# Shaping a minibinder against a Bacteroidota NIPSNAP protein

The starting design is a 65-residue, four-helix minibinder modelled against a NIPSNAP protein from Bacteroidota.

Target sequence: MKNIKKGIIEIRTYHLKENSGKLFHKIINEKSIPMHKRWNICVLAYGNSITDQDSYFLVRHYQNIEEKKISQDSFYGSDEWKLGPRESIISFIENSIDIVIPFNKEIKTILINLNIK

Starting design: MFFDEDLSEEERRLAIYALLLVIYFLGNREEYREFKDSHGISREELVEALRSFGFSDKQIEKILS

The two are predicted to dock like this:
Amino acid sequence: MKNIKKGIIEIRTYHLKENSGKLFHKIINEKSIPMHKRWNICVLAYGNSITDQDSYFLVRHYQNIEEKKISQDSFYGSDEWKLGPRESIISFIENSIDIVIPFNKEIKTILINLNIK
Amino acid sequence: MFFDEDLSEEERRLAIYALLLVIYFLGNREEYREFKDSHGISREELVEALRSFGFSDKQIEKILS
């Protein structure tokens, strides 16, 4: 039996306040991404749009929709989030659009190769 | 629930549109063109998909410029 593991990929897009994209990225990179690692949340790709610094993308992998909800409720509901980066991050966000697609290894490989790290 | 539905060819194309969006914005233009061409996606199809994701016409124009 090959590759039974299933999953979903969440593509979260942010529209940021004018001219805030560089500072937003600094905060995401220095505070949010390390917190994702501590919480064992798989981030496949993140960064500013090449064509618009005030557009931002965060791409994460979850096992399914239910685990995405549980994971995000725990992460964003945590004291670590609320007392840490929350205020600085949400102050820049004007709008967000989330897209959920199925996972497979080809998709994961594409997204990892885009990784800006 | 997205996963509880069998994926038709059309539903799989919507996932491809989402990947095109990410490749265009976080990758490079050659990867974008190669991926788009290999899946036979027209500009018109991508525009309609971006609208369905909730992007405004102004955002789409900026995305595809």

Helix 1 of the binder lies across the target's sheet and C-terminal helix. Its Leu19 meets target Ile107 and Leu111, while Leu21, Phe25 and Leu26 gather around target Phe57. Further along the binder, Phe53 and Phe55 rest on the sheet, and Lys62 forms a salt bridge with target Asp52.

All structures and effects here come from computation, not from experiment. Each step makes one or more substitutions in the running best binder and is judged against it.

## Helix 1 and the target's sheet

Step 1 puts tryptophan in place of Leu19 and asparagine in place of Leu21, and computed binding goes down sharply. The leucines had covered target Ile107, Leu111 and Phe57, and the variant has no reliable binding position. Bulk at 19 or polarity at 21 could each upset this greasy patch.

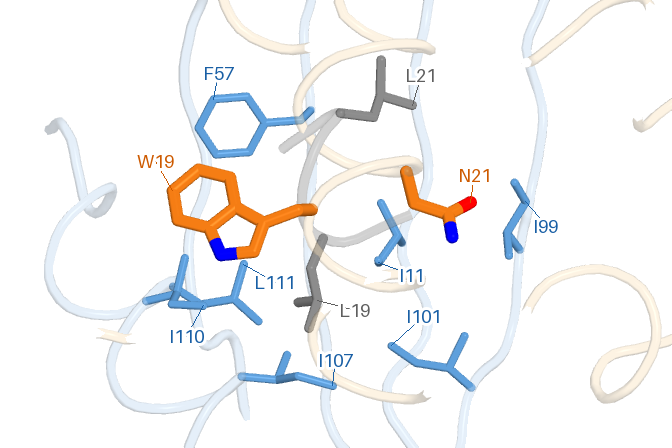
Tryptophan at 19 and asparagine at 21 near target Phe57, Ile107 and Leu111, with old side chains gray, new ones orange and target residues blue. In every panel, a dashed line is a polar contact in that particular model; only those that persist from model to model count as bonds in the text.

Step 2 tries arginine in place of Leu19, glutamate in place of Tyr24, leucine in place of Phe25 and phenylalanine in place of Leu26. Computed binding falls a long way, again without a dependable model of the complex. A charge against target Ile107 and Leu111 is a plausible cost, but no substitution is isolated.

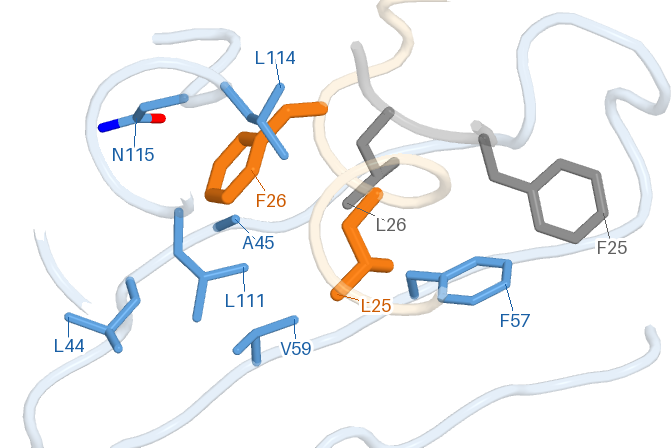
Leucine at 25 and phenylalanine at 26, overlaid on the earlier design's pose, near target Phe57, Val59 and Leu111.

With methionine in place of Phe25 and tryptophan in place of Phe53, step 3 sends computed binding up, and both are kept. Met25 still touches target Ser49 and Phe57 and retains the backbone hydrogen bond with Ile50; Trp53 still sits on target Ile99. A flexible methionine or a broader ring may fit better, but the unchanged partners cannot tell us which.

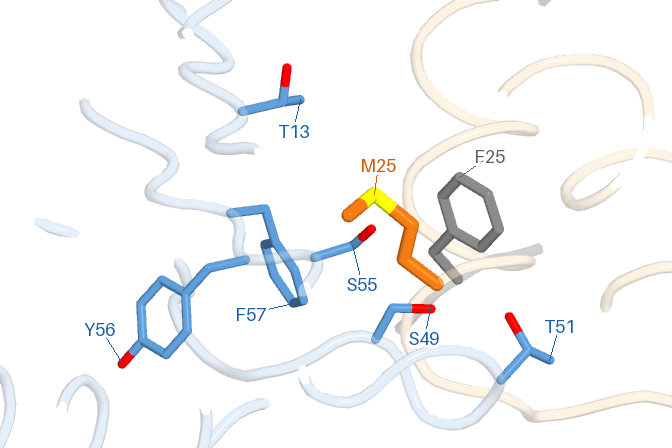
Methionine in place of Phe25, beside target Ser49, Tyr56 and Phe57.

Step 4 puts histidine in place of Tyr24. Computed binding goes up, and this becomes the running best. Tyrosine leaned on target Thr51, whereas histidine only grazes Ile50 and Thr51. Elsewhere, binder Leu7 picks up target Ile107. The lighter local contact does not explain the gain, though it suggests a large ring is unnecessary here.

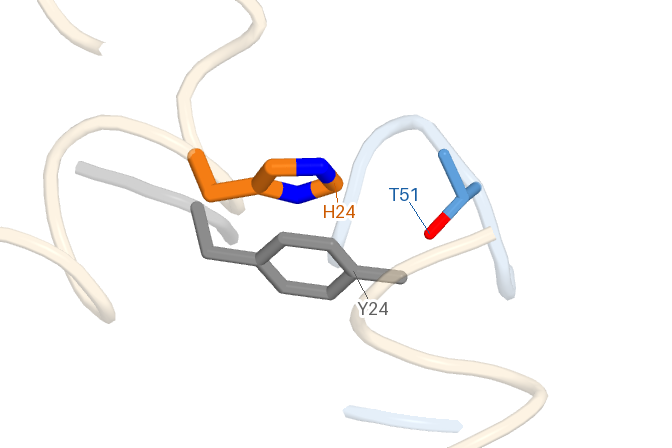
Histidine in place of Tyr24, next to target Thr51.

Lysine in place of Leu26, in step 5, raises computed binding and is carried forward. The lysine keeps leucine's contact with target Phe57 and also reaches Leu114 and Asn115, although binder Arg12 loses a salt bridge to target Glu106. Its long hydrocarbon stem can plausibly cover the ring while its charged tip stays near the polar C-terminal tail.

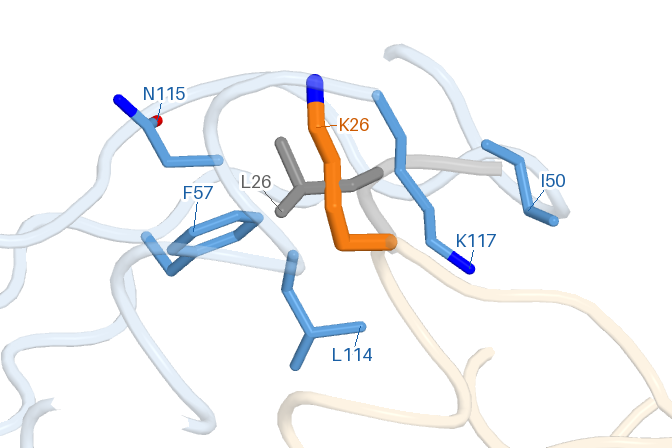
Lysine in place of Leu26, with target Phe57, Leu114, Asn115 and Lys117.

## The binder's loops and their neighbours

Step 6 tests tryptophan in place of Leu7, and computed binding holds about level, so leucine stays. The ring adds target Asn104 and Ile107 to the existing Pro102 contact, but binder Phe35 leaves target Ile110. A gain in one place may be offset in another.

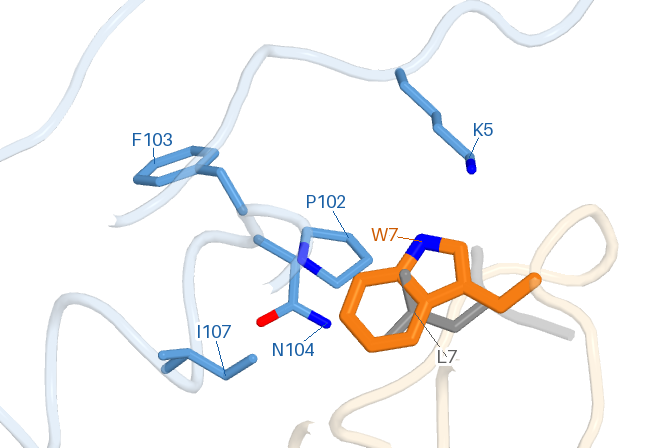
Tryptophan in place of Leu7, near target Pro102, Asn104 and Ile107.

Step 7 combines asparagine in place of Phe2, phenylalanine in place of Leu14, tyrosine in place of Ile23 and leucine in place of Ser65. Computed binding drops steeply. Position 2 lets go of target Ile110, Tyr23 spreads from target Leu114 onto Ile110, and positions 14 and 65 remain marginal. Binder Val22 and Met25 also lose contacts, so the larger side chains may be shifting helix 1.

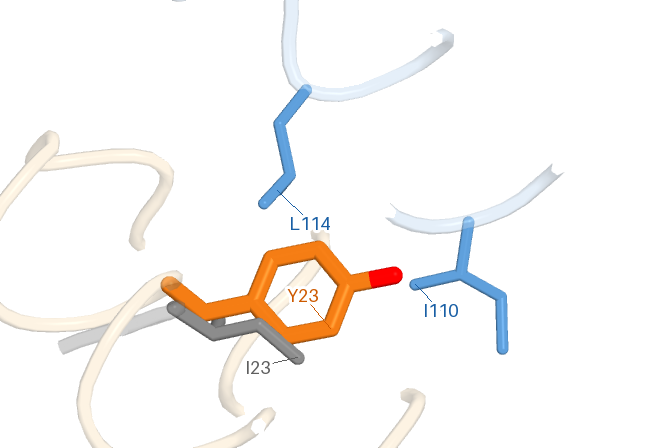
Tyrosine in place of Ile23, against target Ile110 and Leu114.

In step 8, leucine goes in place of Ala15, glutamine in place of Glu31, threonine in place of Phe55 and arginine in place of Ile63. Computed binding goes far down, and no trustworthy placement emerges. Ala15 had sat against target Ile101, Glu31 had paired with target Lys117, and Phe55 had covered target Thr13, His15, Ile97 and Ile99. Crowding, a lost charge or a missing ring could all contribute.

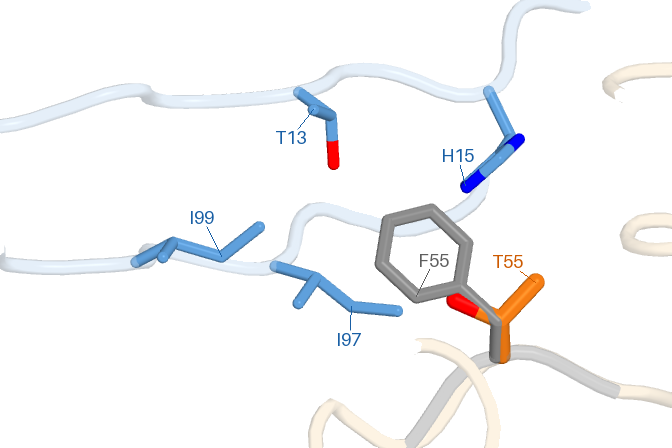
Threonine in place of Phe55, overlaid on the earlier design's pose, by target Thr13, His15, Ile97 and Ile99.

Serine in place of Leu7 and arginine in place of Lys26 make up step 9, which lowers computed binding. Arginine stays on target Phe57 and Leu114 and hydrogen-bonds to the backbone of Lys117. Serine loses leucine's hold on target Pro102, a possible cause, though the two effects are not separated.

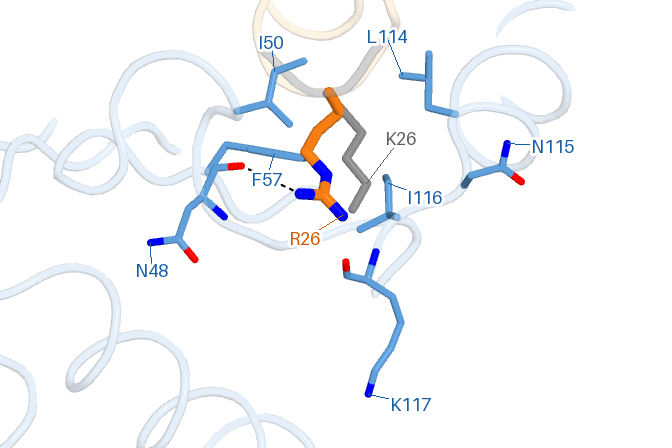
Arginine in place of Lys26, among target Phe57, Leu114, Ile116 and Lys117.

Step 10 pairs leucine in place of Met25 with tyrosine in place of Phe55, and computed binding goes down heavily. The shorter, branched leucine keeps the backbone bond to target Ile50 but no longer reaches Ser55 or Tyr56. Tyrosine gains a hydrogen bond to target Thr13 and leaves His15. Binder Lys62 and Ile63 also lose their backbone bonds to target Thr51.

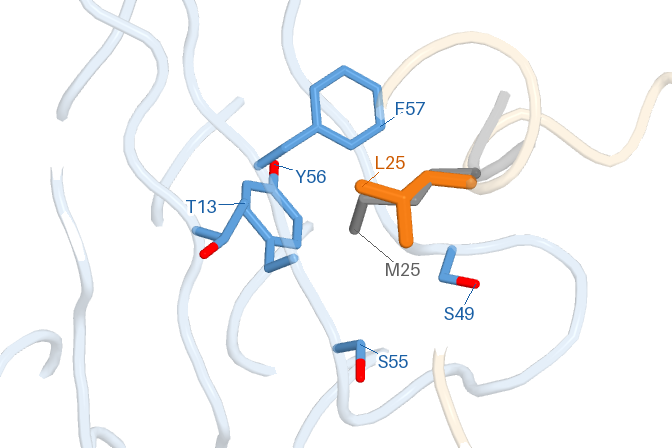
Leucine in place of Met25, near target Ser49, Ser55, Tyr56 and Phe57.

Step 11 brings lysine in place of Phe2, leucine in place of Phe3, lysine in place of Leu14 and tyrosine in place of Phe55. Computed binding goes up, and all four join the running best. Positions 2 and 3 release target Ile110 and Ile107, but Lys14 hydrogen-bonds to the backbone of target Val100, where leucine merely brushed Ile101. Tyr55 bonds to target Thr13 while staying on His15 and Ile97, and binder Arg12 regains target Glu106.

The credit cannot be divided. Still, tyrosine at 55 is evidently compatible with a gain, which casts suspicion on Leu25 in step 10.

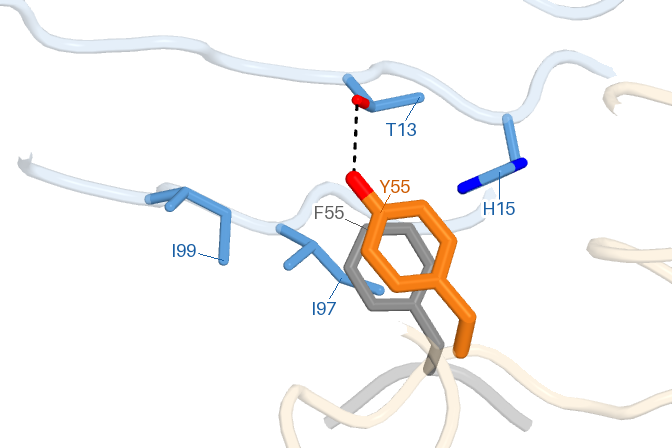
Tyrosine in place of Phe55, with target Thr13, His15, Ile97 and Ile99.

## Around the target's final strand, helix and tail

Aspartate in place of Lys14 is the only substitution in step 12, and computed binding goes down. The hydrogen bond to target Val100 disappears, as does binder Arg12's salt bridge. Aspartate is short and cannot donate to a backbone carbonyl, so this position seems to prefer a long donor.

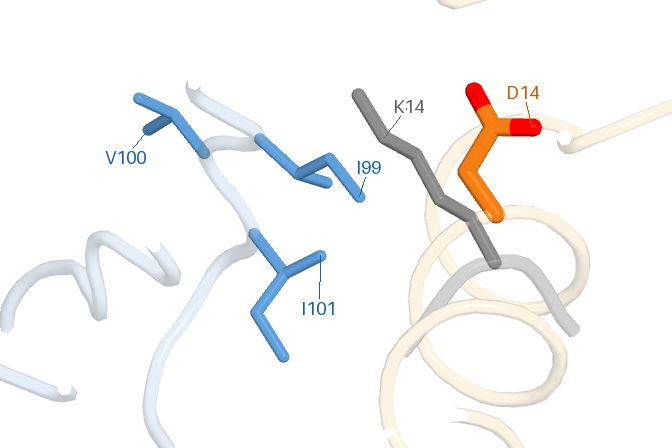
Aspartate in place of Lys14, beside target Ile99, Val100 and Ile101.

Step 13 uses tryptophan in place of Leu7 and aspartate in place of Glu45, and computed binding declines. Leucine had touched target Pro102, Asn104 and Ile107; here the tryptophan finds no stable partner, and position 45 has none before or after. Binder Lys26 and Asn28 also lose hydrogen bonds to the target's C-terminal backbone.

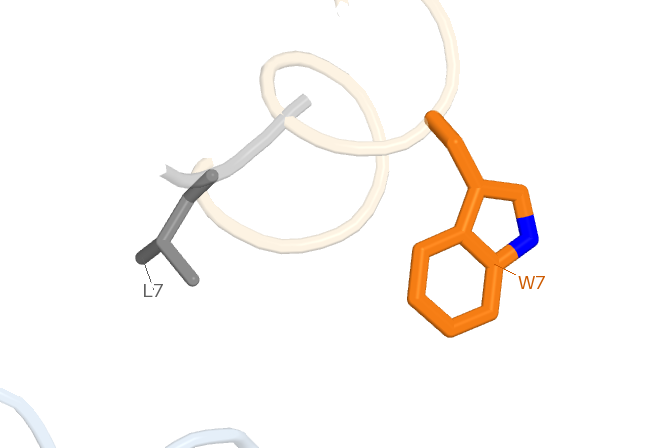
Tryptophan in place of Leu7, with the old binder overlaid on the new pose and no target residue near enough to draw.

Computed binding goes down in step 14, with phenylalanine in place of Leu19. The ring keeps target Ile101, Ile110 and Leu111 and adds Ile107 and Leu114, but gives up Ile116. Binder Val22, Ile23 and Lys26 each lose a contact. Leucine appears to fit this pocket without displacing its neighbours, consistent with the losses in variants carrying tryptophan or arginine here.

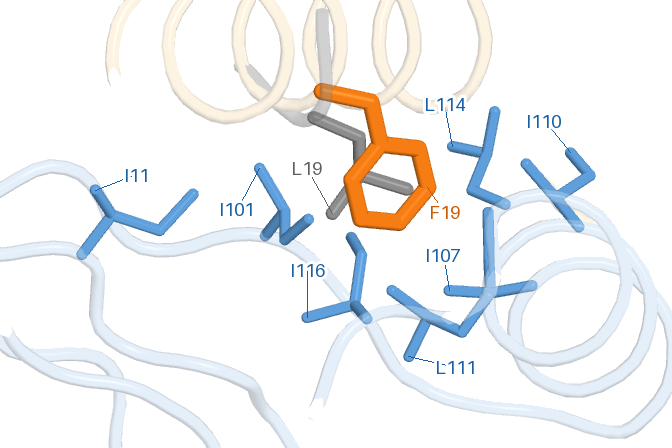
Phenylalanine in place of Leu19, among target Ile101, Ile107, Ile110, Leu111, Leu114 and Ile116.

Step 15, with arginine in place of Lys14 and proline in place of Val22, brings computed binding down. Arginine preserves the bond to target Val100. Proline keeps target Ile11 and Val59 but trades Ile116 for Phe57, and bonds to the target's tail are lost. Since proline lacks the backbone NH that a helix relies on, it is the likelier culprit.

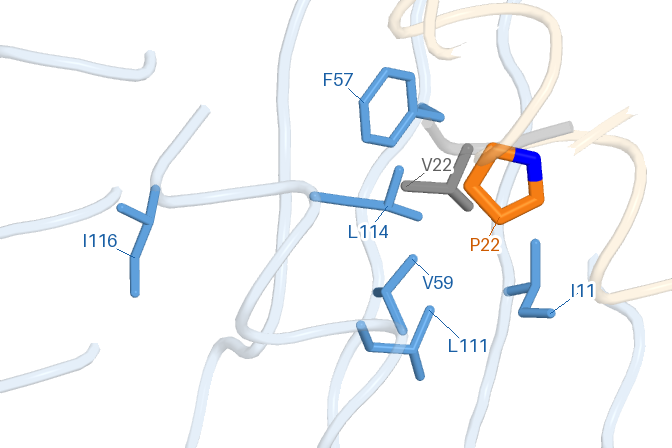
Proline in place of Val22, near target Ile11, Phe57, Val59 and Ile116.

## The edges of the interface

In step 16, asparagine in place of Trp53 and serine in place of Lys62 reduce computed binding. Serine keeps the backbone bond to target Thr51 and adds a hydrogen bond to Asp52, but removes a positive charge beside that acid. Asparagine still touches target Ile99, presumably covering it less well, and binder Lys14 loses its bond to target Val100.

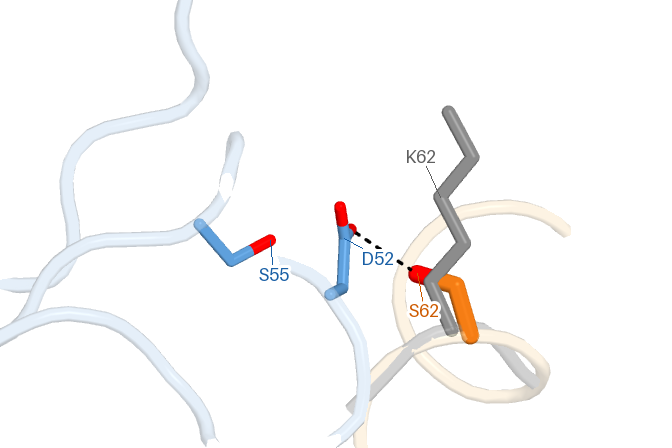
Serine in place of Lys62, next to target Asp52 and Ser55.

Step 17 puts lysine in place of Arg29 and alanine in place of Trp53. Computed binding goes down by a large margin. Position 29 goes from no lasting contact to a glancing one with target Thr51. Alanine still meets target Ile99, but binder Leu19 and Ile23 leave target Ile116. Together with step 16, this suggests that bulk at 53 matters, perhaps also for supporting the binder's fold.

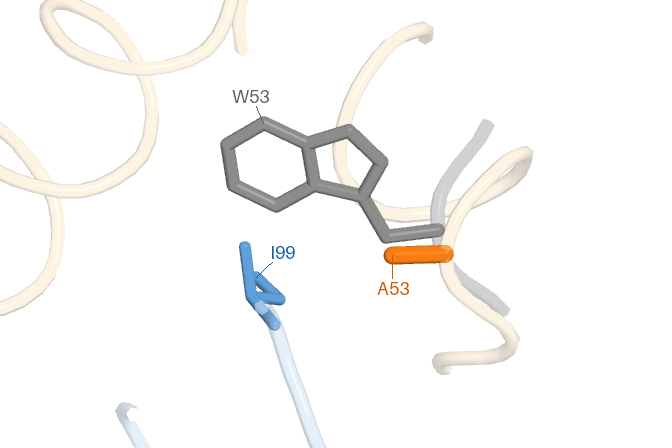
Alanine in place of Trp53, opposite target Ile99.

Step 18 returns to tryptophan in place of Leu7, alone on the current running best, and computed binding goes down. Both side chains touch target Pro102, Asn104 and Ile107, but binder Arg12 loses its salt bridge to target Glu106, and Leu19 leaves target Ile116. That bridge was already absent going into step 6, which may be why the same substitution was neutral then.

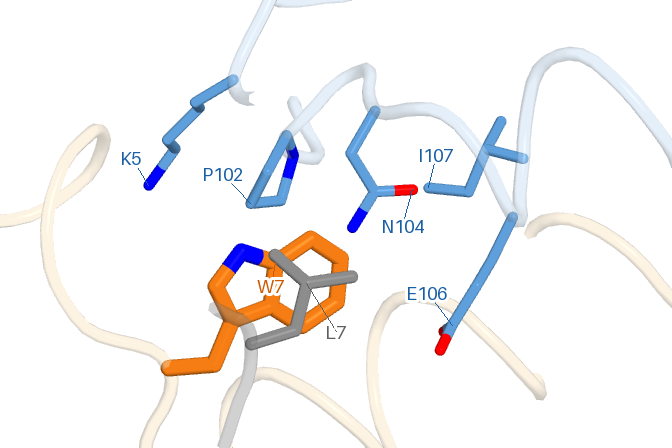
Tryptophan in place of Leu7, near target Pro102, Asn104, Glu106 and Ile107.

## What the predictions favor

The overall best is the step 11 design, whose computed binding is far above the start's and whose interface is predicted with confidence. It carries Lys2, Leu3, Lys14, His24, Met25, Lys26, Trp53 and Tyr55.

Final design: MKLDEDLSEEERRKAIYALLLVIHMKGNREEYREFKDSHGISREELVEALRSWGYSDKQIEKILS

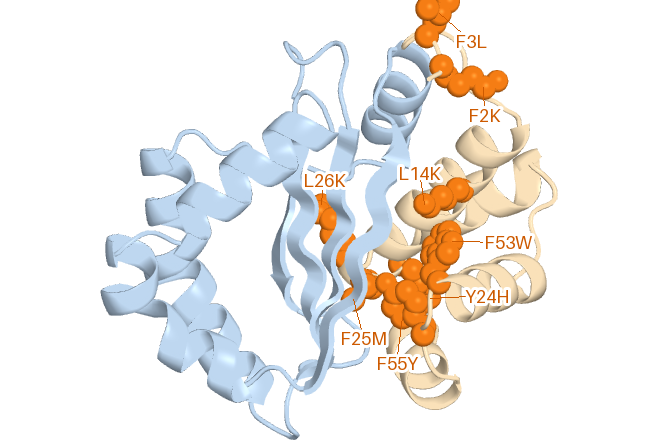
The final complex, with the target pale blue, the binder pale orange and side chains that differ from the start as orange spheres.

The predictions favor a helix with modestly sized hydrophobic side chains at its centre. Binder Ala15, Leu19, Val22 and Ile23 cover the patch that includes target Ile11, Ile101, Leu111 and Ile116, while Leu7 sits on target Pro102. Long, flexible side chains suit the area around target Phe57: methionine at 25 and lysine at 26, which also bonds to the backbone of the target's tail. Histidine is preferred to tyrosine at 24.

Around that centre, the models favor a long hydrogen-bond donor at 14 for target Val100, arginine at 12 for target Glu106, and aromatic rings at 53 and 55 over the sheet near target Ile99 and Thr13.

The clearest things to avoid are phenylalanine at 19, aspartate at 14 and tryptophan at 7, each of which lowers the best design's computed binding on its own. Leucine at 25, proline at 22 and small residues at 7, 53 or 55 also look unfavorable, though they were tested only alongside other substitutions.